The target is a kinesin light chain sequence from Rotaria socialis: MEEYSLAHDYLTKLTRIISDENDTRDLALVYYYQGLNFYREGNYTQSMIEYEKALAIQRKLFSEGHSDLGETLRGIGVIYDNVGKYELALEKHLECLAISEKMLSKDHVHIAEAVNNIDVCYDRMGKFEWALEYDIRALEMKQHLFPYDHPDVETNLNNIG

The starting design is a 90-residue minibinder: MSELQRLLERFFDAFEEFVEEGGLNDDDSPEDIMRRFMEFFVRTNGPPPFPPTPDALFARLREIDPDLASIFFLFIVIYARALRRRRRRR

Computed backbone of the complex, before any changes:
């Protein structure tokens, strides 16, 4: 409780320090962390307001995608999950996944997180067969990225040859 | 007021003093800023109740809440960057 109030006070100080600047990555990060702080307090209304401010800036800055943009979209999706709006949550997590796939070489961890969040949405909606499809996609991506490190493949090749 | 809240307030106040006394270099990495700040904090406030290193501070903050550790780190980095921009505009 008191830790959240202190964090809020210092994020507000940051906003005042950088408020003279145009839409910057720093300003978007401050809004993102204010959104996260409100989420931890359970204040989903204010959390959404701050996340939307961050998202607006990030869409202007990162037209080709960026991990910052993905993190904000994930945060919005989590709020929708917590308030039971699973179709809206799914939309945000699918957008987060698309960004992570576009940045594949840098964001393997974010791809796994996006797939897990999509699985949760389908589970909550009772659509378990659709969740399995994303589990298969994640496995295929892992096998594509590390084809020569699979123990069974190396063992089989040695036995044949 | 909790003992942790008082400690965090002292860290934030000390960081503002650290910056005002010219503690930031233009080329400092975030790690260098934190290392030099922890040295300043010990000199001006005495040792904290944990080893006075950036790693120990973040480990303590993560024990309480990982998001609080991230917020503190970003405050330090963003605040320092914003103050450098203000000095360049003068």
């Amino acid at each position: 409780m008191e830790e959240y109030s202190l964090a809020h006070d210092y994020l507000t100080k940051l906003t005042r320090i950088i408020s003279d600047e145009n839409d910057t990555r720093d300003l978007a990060l401050v809004y993102y962390y204010q959104g996260l702080n409100f989420y931890r307090e359970g204040n989903y209304t204010q959390s959404m307001i701050e996340y939307e401010k961050a998202l607006a800036i990030q869409r202007k800055l990162f037209s080709e995608g960026h991990s910052d943009l993905g993190e904000t979209l994930r945060g919005i999706g989590v709020i929708y999950d917590n308030v039971g709006k699973y179709e809206l949550a799914l939309e945000k997590h699918l957008e987060c996944l698309a960004i992570s796939e576009k940045m594949l070489s840098k964001d393997h961890v974010h791809i796994a997180e996006a797939v897990n969040n999509i699985d949760v949405c389908y589970d909550r909606m009772g659509k378990f067969e659709w969740a399995l499809e994303y589990d298969i996609r994640a496995l295929e991506m892992k096998q594509h990225l590390f084809p020569y490190d699979h123990p069974d493949v190396e063992t089989n090749l040695n036995n044949i040859g | 007021m909790s003992e942790l809240q008082r400690l965090l307030e002292r860290f934030f106040d000390a960081f503002e003093e650290f910056v005002e006394e010219g503690g930031l270099n233009d080329d400092d990495s975030p790690e260098d800023i934190m290392r030099r700040f922890m040295e300043f904090f010990v000199r001006t406030n005495g040792p904290p109740p944990f080893p006075p290193t950036p790693d120990a501070l973040f480990a303590r903050l993560r024990e309480i809440d990982p998001d609080l550790a991230s917020i503190f780190f970003l405050f330090i980095v963003i605040y320092a960057r914003a103050l450098r921009r203000r000095r360049r505009r003068r």

The site is a mostly helical surface running from the target's E2 to R40. It offers hydrophobic and aromatic side chains, including L6, Y10, L11, L14, I17 and Y33, along with charged ones such as E3, K13, D20, D26 and R40. All structures here are predicted, and every verdict on binding is computed from them rather than measured.

The starting design is our first reference, the best design so far, to which each candidate is compared. It cannot be placed on the target with confidence, so its residues have no reliable contacts.

The first candidate makes two mutations in the binder's first helix, E9F and F12M. Once they are in the sequence, predicted affinity is about unchanged. The model does show F9 against the target's L6, and M12 against Y10 and K13 with a backbone hydrogen bond to Y10. These contacts bring no clear advantage, and neither mutation is kept.

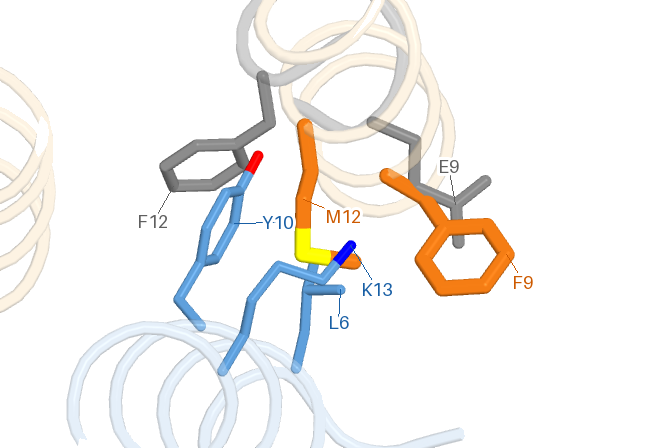
E9F and F12M beside the target's L6, Y10 and K13, with old side chains in gray, new ones in orange and target residues in blue. Only one of the repeated predictions is pictured each time, with dashes for its possible hydrogen bonds; a bond that most other predictions lack is treated as absent in the text.

D13F swaps an acid in the same helix, also without known contacts, for an aromatic ring. It doesn't move predicted binding appreciably. The binder still has no dependable placement, so there are no contacts to interpret, and D13 stays.

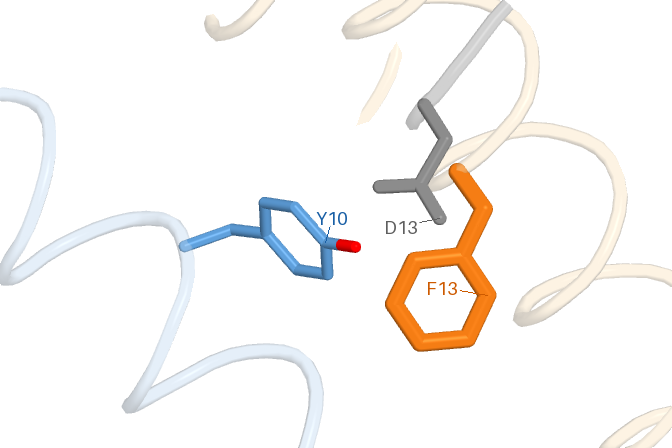
D13F and the target's Y10.

Q5A trims a glutamine near the start of that unplaced helix. Scored against the target, it gives a predicted gain in affinity. The binder now settles into position, with A5 against the target's E2 and E3. Alanine is small and favors helices, so it may steady this segment or allow a closer approach. Q5A joins the reference.

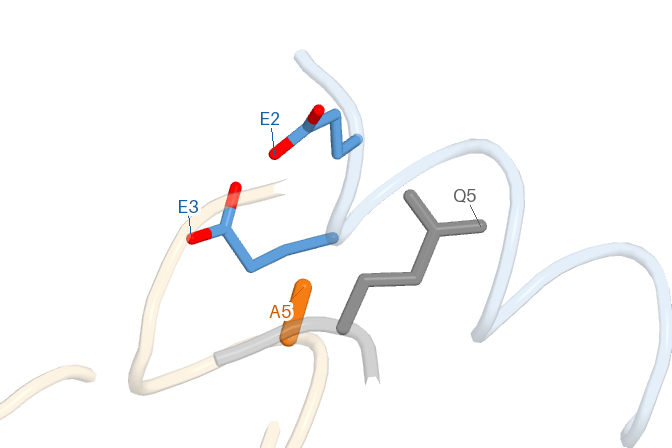
Q5A beside the target's E2 and E3.

Next come D13N and R89K. In the reference, the binder's D13 hydrogen bonds to the target's Y10, and R89 forms salt bridges with D20 and E21. The pair's computed affinity comes out about even. N13 preserves the hydrogen bond, while K89 retains only the bridge to E21. Both substitutions keep much of the original chemistry, which may explain the tie. Neither is adopted.

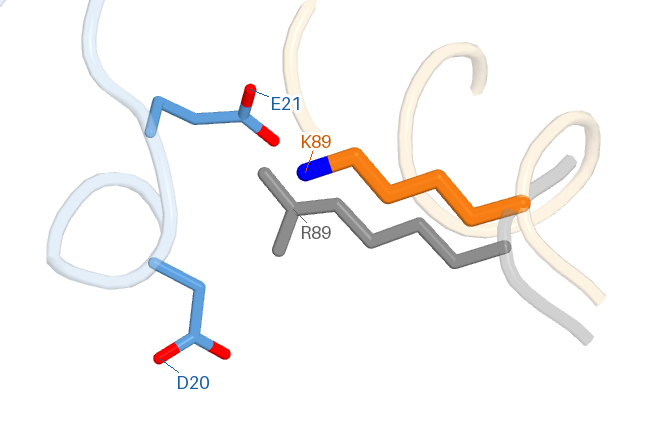
R89K with the target's D20 and E21.

Another candidate combines M1N and F75Y. The binder's M1 rests on the target's E2 and makes a backbone hydrogen bond to it, while F75, in the fourth helix, lies against Y10 and L14. With both mutations in place, predicted affinity stays much the same. N1 only grazes the target and neighboring S2 loses its hydrogen bonds, but Y75 keeps both of phenylalanine's partners. The reference stands.

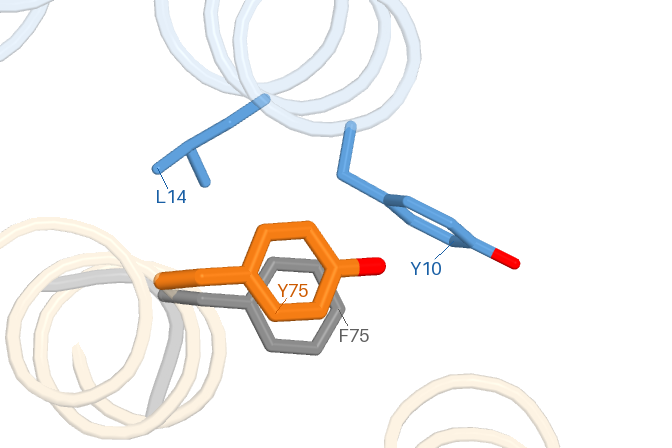
F75Y against the target's Y10 and L14.

F75H puts a different ring into that spot on Y10 and L14. It impairs predicted binding, and the model no longer places the binder reliably. Histidine is smaller and more polar than phenylalanine, so this patch probably prefers a larger, more hydrophobic ring. F75 remains.

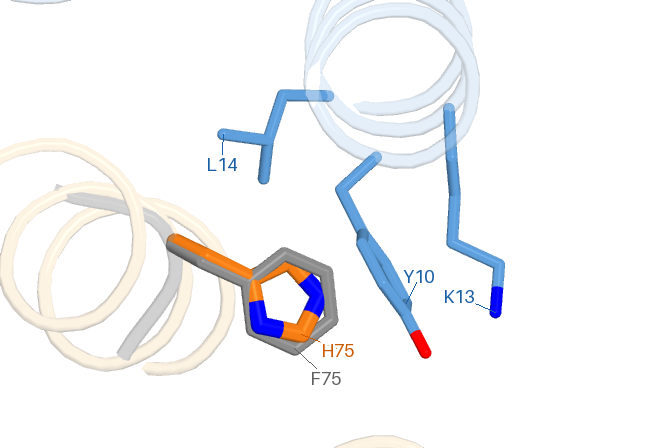
F75H with the target's Y10, K13 and L14.

D13E lengthens the acid that hydrogen bonds to the target's Y10. The result is no real change in predicted affinity. E13 loses the bond and makes only glancing contact with Y10, suggesting that this bond contributes little. The mutation is dropped.

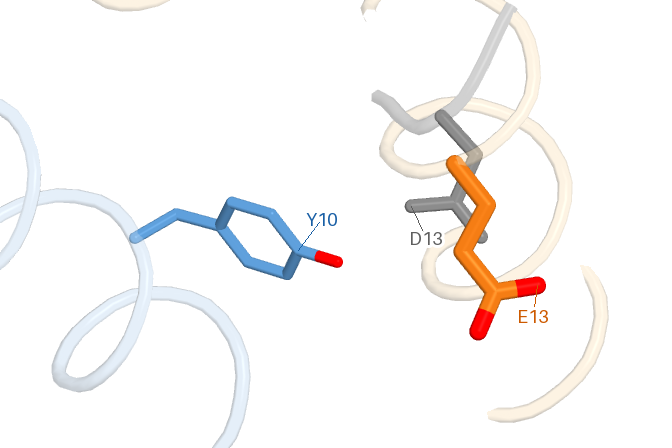
D13E beside the target's Y10.

L74K introduces a charge in the fourth helix, where leucine touches the target's L29 and Y33. Set against the reference, its modelled affinity is roughly level. K74 gives up L29 but still lies on Y33, as lysine's long hydrocarbon stem allows. Nearby contacts also rearrange, with I71 reaching the target's N37 and I78 trading I18 for V30, which may compensate. L74 is retained.

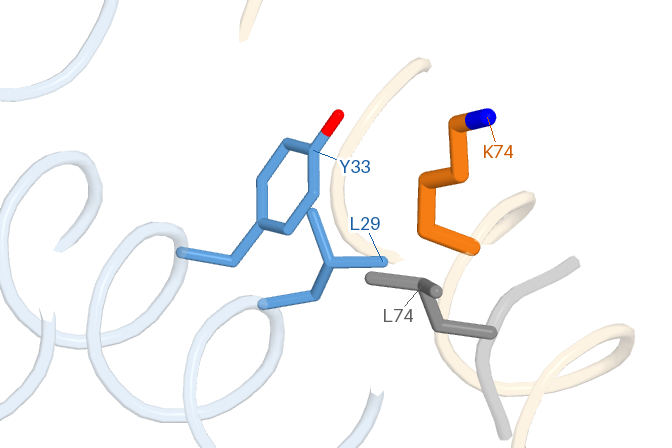
L74K with the target's L29 and Y33.

L4D and D65H arrive together. The binder's L4 sits against the target's E3, and D65, in a loop, forms a salt bridge with R40. Once both are in the sequence, predicted affinity is higher. H65 hydrogen bonds to the target's Y4 and leans on Y4 and R40, while the binder's L8 and I64 pick up contacts with L6 and E3. These gains may outweigh the lost bridge and the awkward placement of D4 beside the like-charged E3. Neither mutation can be credited alone, and both are carried forward.

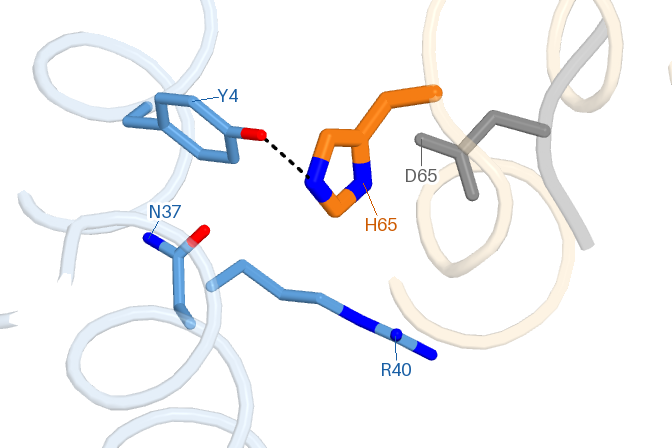
D65H among the target's Y4, N37 and R40.

The following candidate pairs F12W with the reversion H65D. In the reference, F12 contacts the target's Y10, and H65 engages Y4 and R40. This combination weakens predicted binding. D65 restores the salt bridge and still hydrogen bonds to Y4, and W12 reaches L6 as well as Y10. However, the histidine's packing is gone, L8 loses the target's L6, and S2 loses its bond to E3. Either mutation could be responsible, and both are discarded.

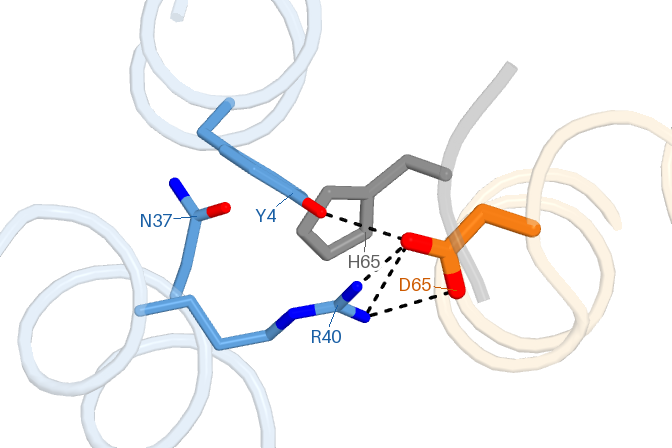
H65D among the target's Y4, N37 and R40.

I71S changes a fourth-helix isoleucine that nestles against the target's L11 and Y33. Scored against the target, the variant shows a large predicted loss in affinity, and the binder has no trustworthy position. Serine is probably too short and polar to fill this hydrophobic space, which marks I71 as a likely anchor. It stays.

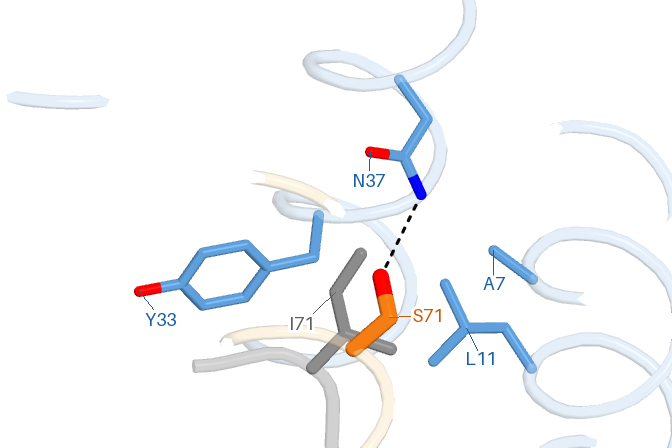
I71S with the target's A7, L11, Y33 and N37.

L68A shortens a leucine in the same helix that only brushes the target's A7. Its computed affinity comes out far ahead of the reference. A68 makes no consistent contact itself, but the binder shifts: H65 trades its hydrogen bond to the target's Y4 for one to N37, P66 meets R40, and I78 gains I17. The leucine may have been obstructing a better fit. L68A enters the reference.

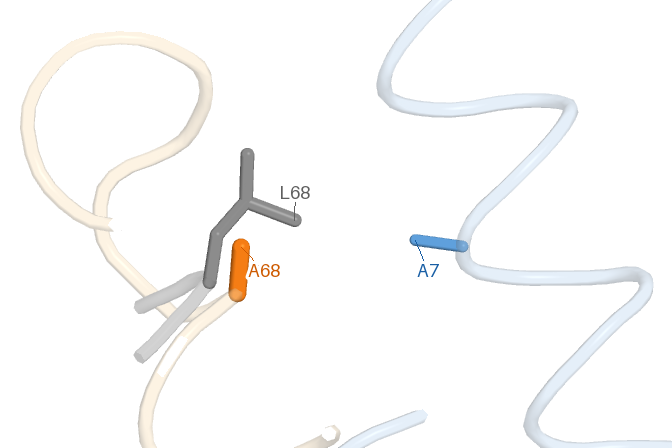
L68A near the target's A7.

F75Y now returns on its own, again replacing the ring that rests on the target's Y10 and L14. With tyrosine there, predicted affinity is essentially unchanged. Y75 keeps both contacts and adds a hydrogen bond to the backbone of Y10. That bond may only repay the cost of taking the hydroxyl out of water. F75 is kept.

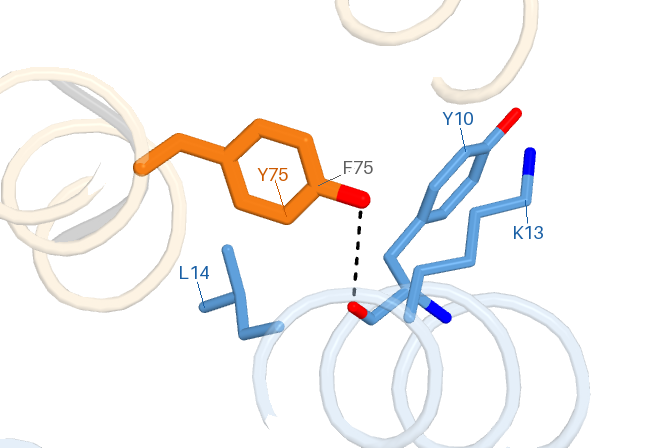
F75Y with the target's Y10, K13 and L14.

D67A removes a fourth-helix acid that touches the target's Y33, L36 and R40 and forms a salt bridge with R40. It sharply impairs predicted binding. A67 hardly reaches R40, and the damage spreads: I71 loses the target's Y33, I78 loses I17, and L8 loses E3. The aspartate seems to hold the helix in place through both charge and fit, so it remains.

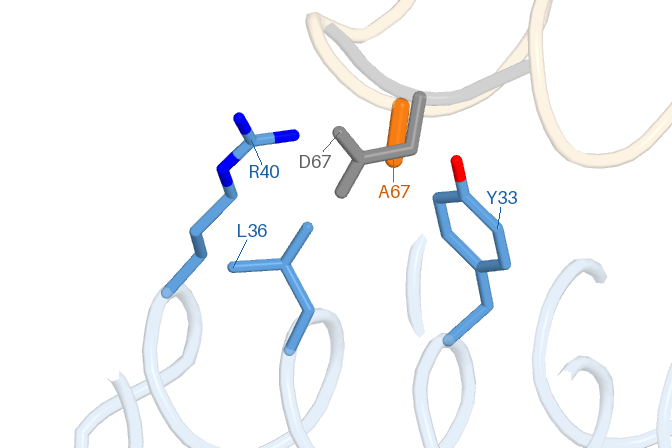
D67A beside the target's Y33, L36 and R40.

I78L and R85K are two conservative swaps farther along that helix. I78 contacts the target's L14, I17, I18 and D26, while R85 forms a salt bridge with D20. Together they give a large drop in predicted affinity. The binder shifts, L78 keeps only L14 and D26, and K85 pairs with E21 instead. Isoleucine's branching or arginine's reach could be what matters, but this candidate cannot separate them. Neither swap is kept.

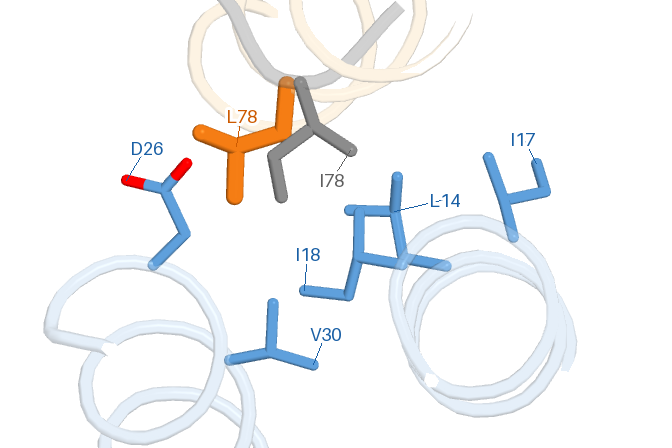
I78L among the target's L14, I17, I18, D26 and V30.

The best design overall carries L4D, Q5A, D65H and L68A. It has a confidently modelled interface and is predicted to bind far better than the start: MSEDARLLERFFDAFEEFVEEGGLNDDDSPEDIMRRFMEFFVRTNGPPPFPPTPDALFARLREIHPDAASIFFLFIVIYARALRRRRRRR

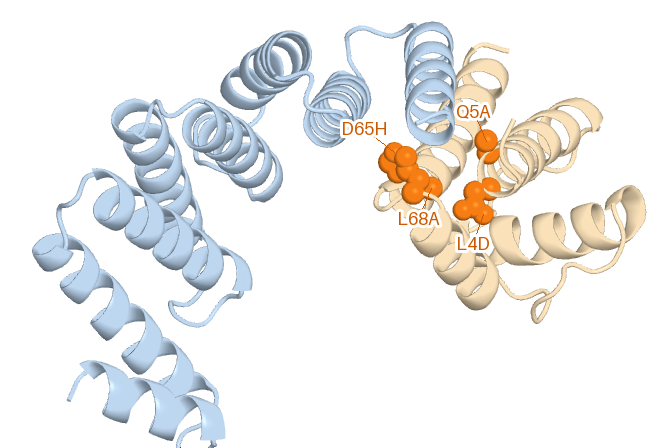
The whole final complex, with the target in pale blue, the binder in pale orange and side chains that differ from the start as orange spheres.

For this target, the predictions favor a fourth helix that lays hydrophobic side chains along the site. Position 71 wants a substantial one, such as isoleucine, against the target's L11 and Y33. Position 75 wants phenylalanine or tyrosine on Y10 and L14, and position 67 an aspartate facing R40. I78 and R85 are best preserved together, covering the target's L14, I17 and I18 and pairing with D20.

The models also favor small residues at binder positions 5 and 68, and support D4 and H65 as a pair. Positions 13 and 74 are more forgiving. Avoid bulk at 68, a small polar residue at 71, histidine at 75 and stripping the acid from 67, and do not assume that an extra hydrogen bond or salt bridge will raise predicted affinity.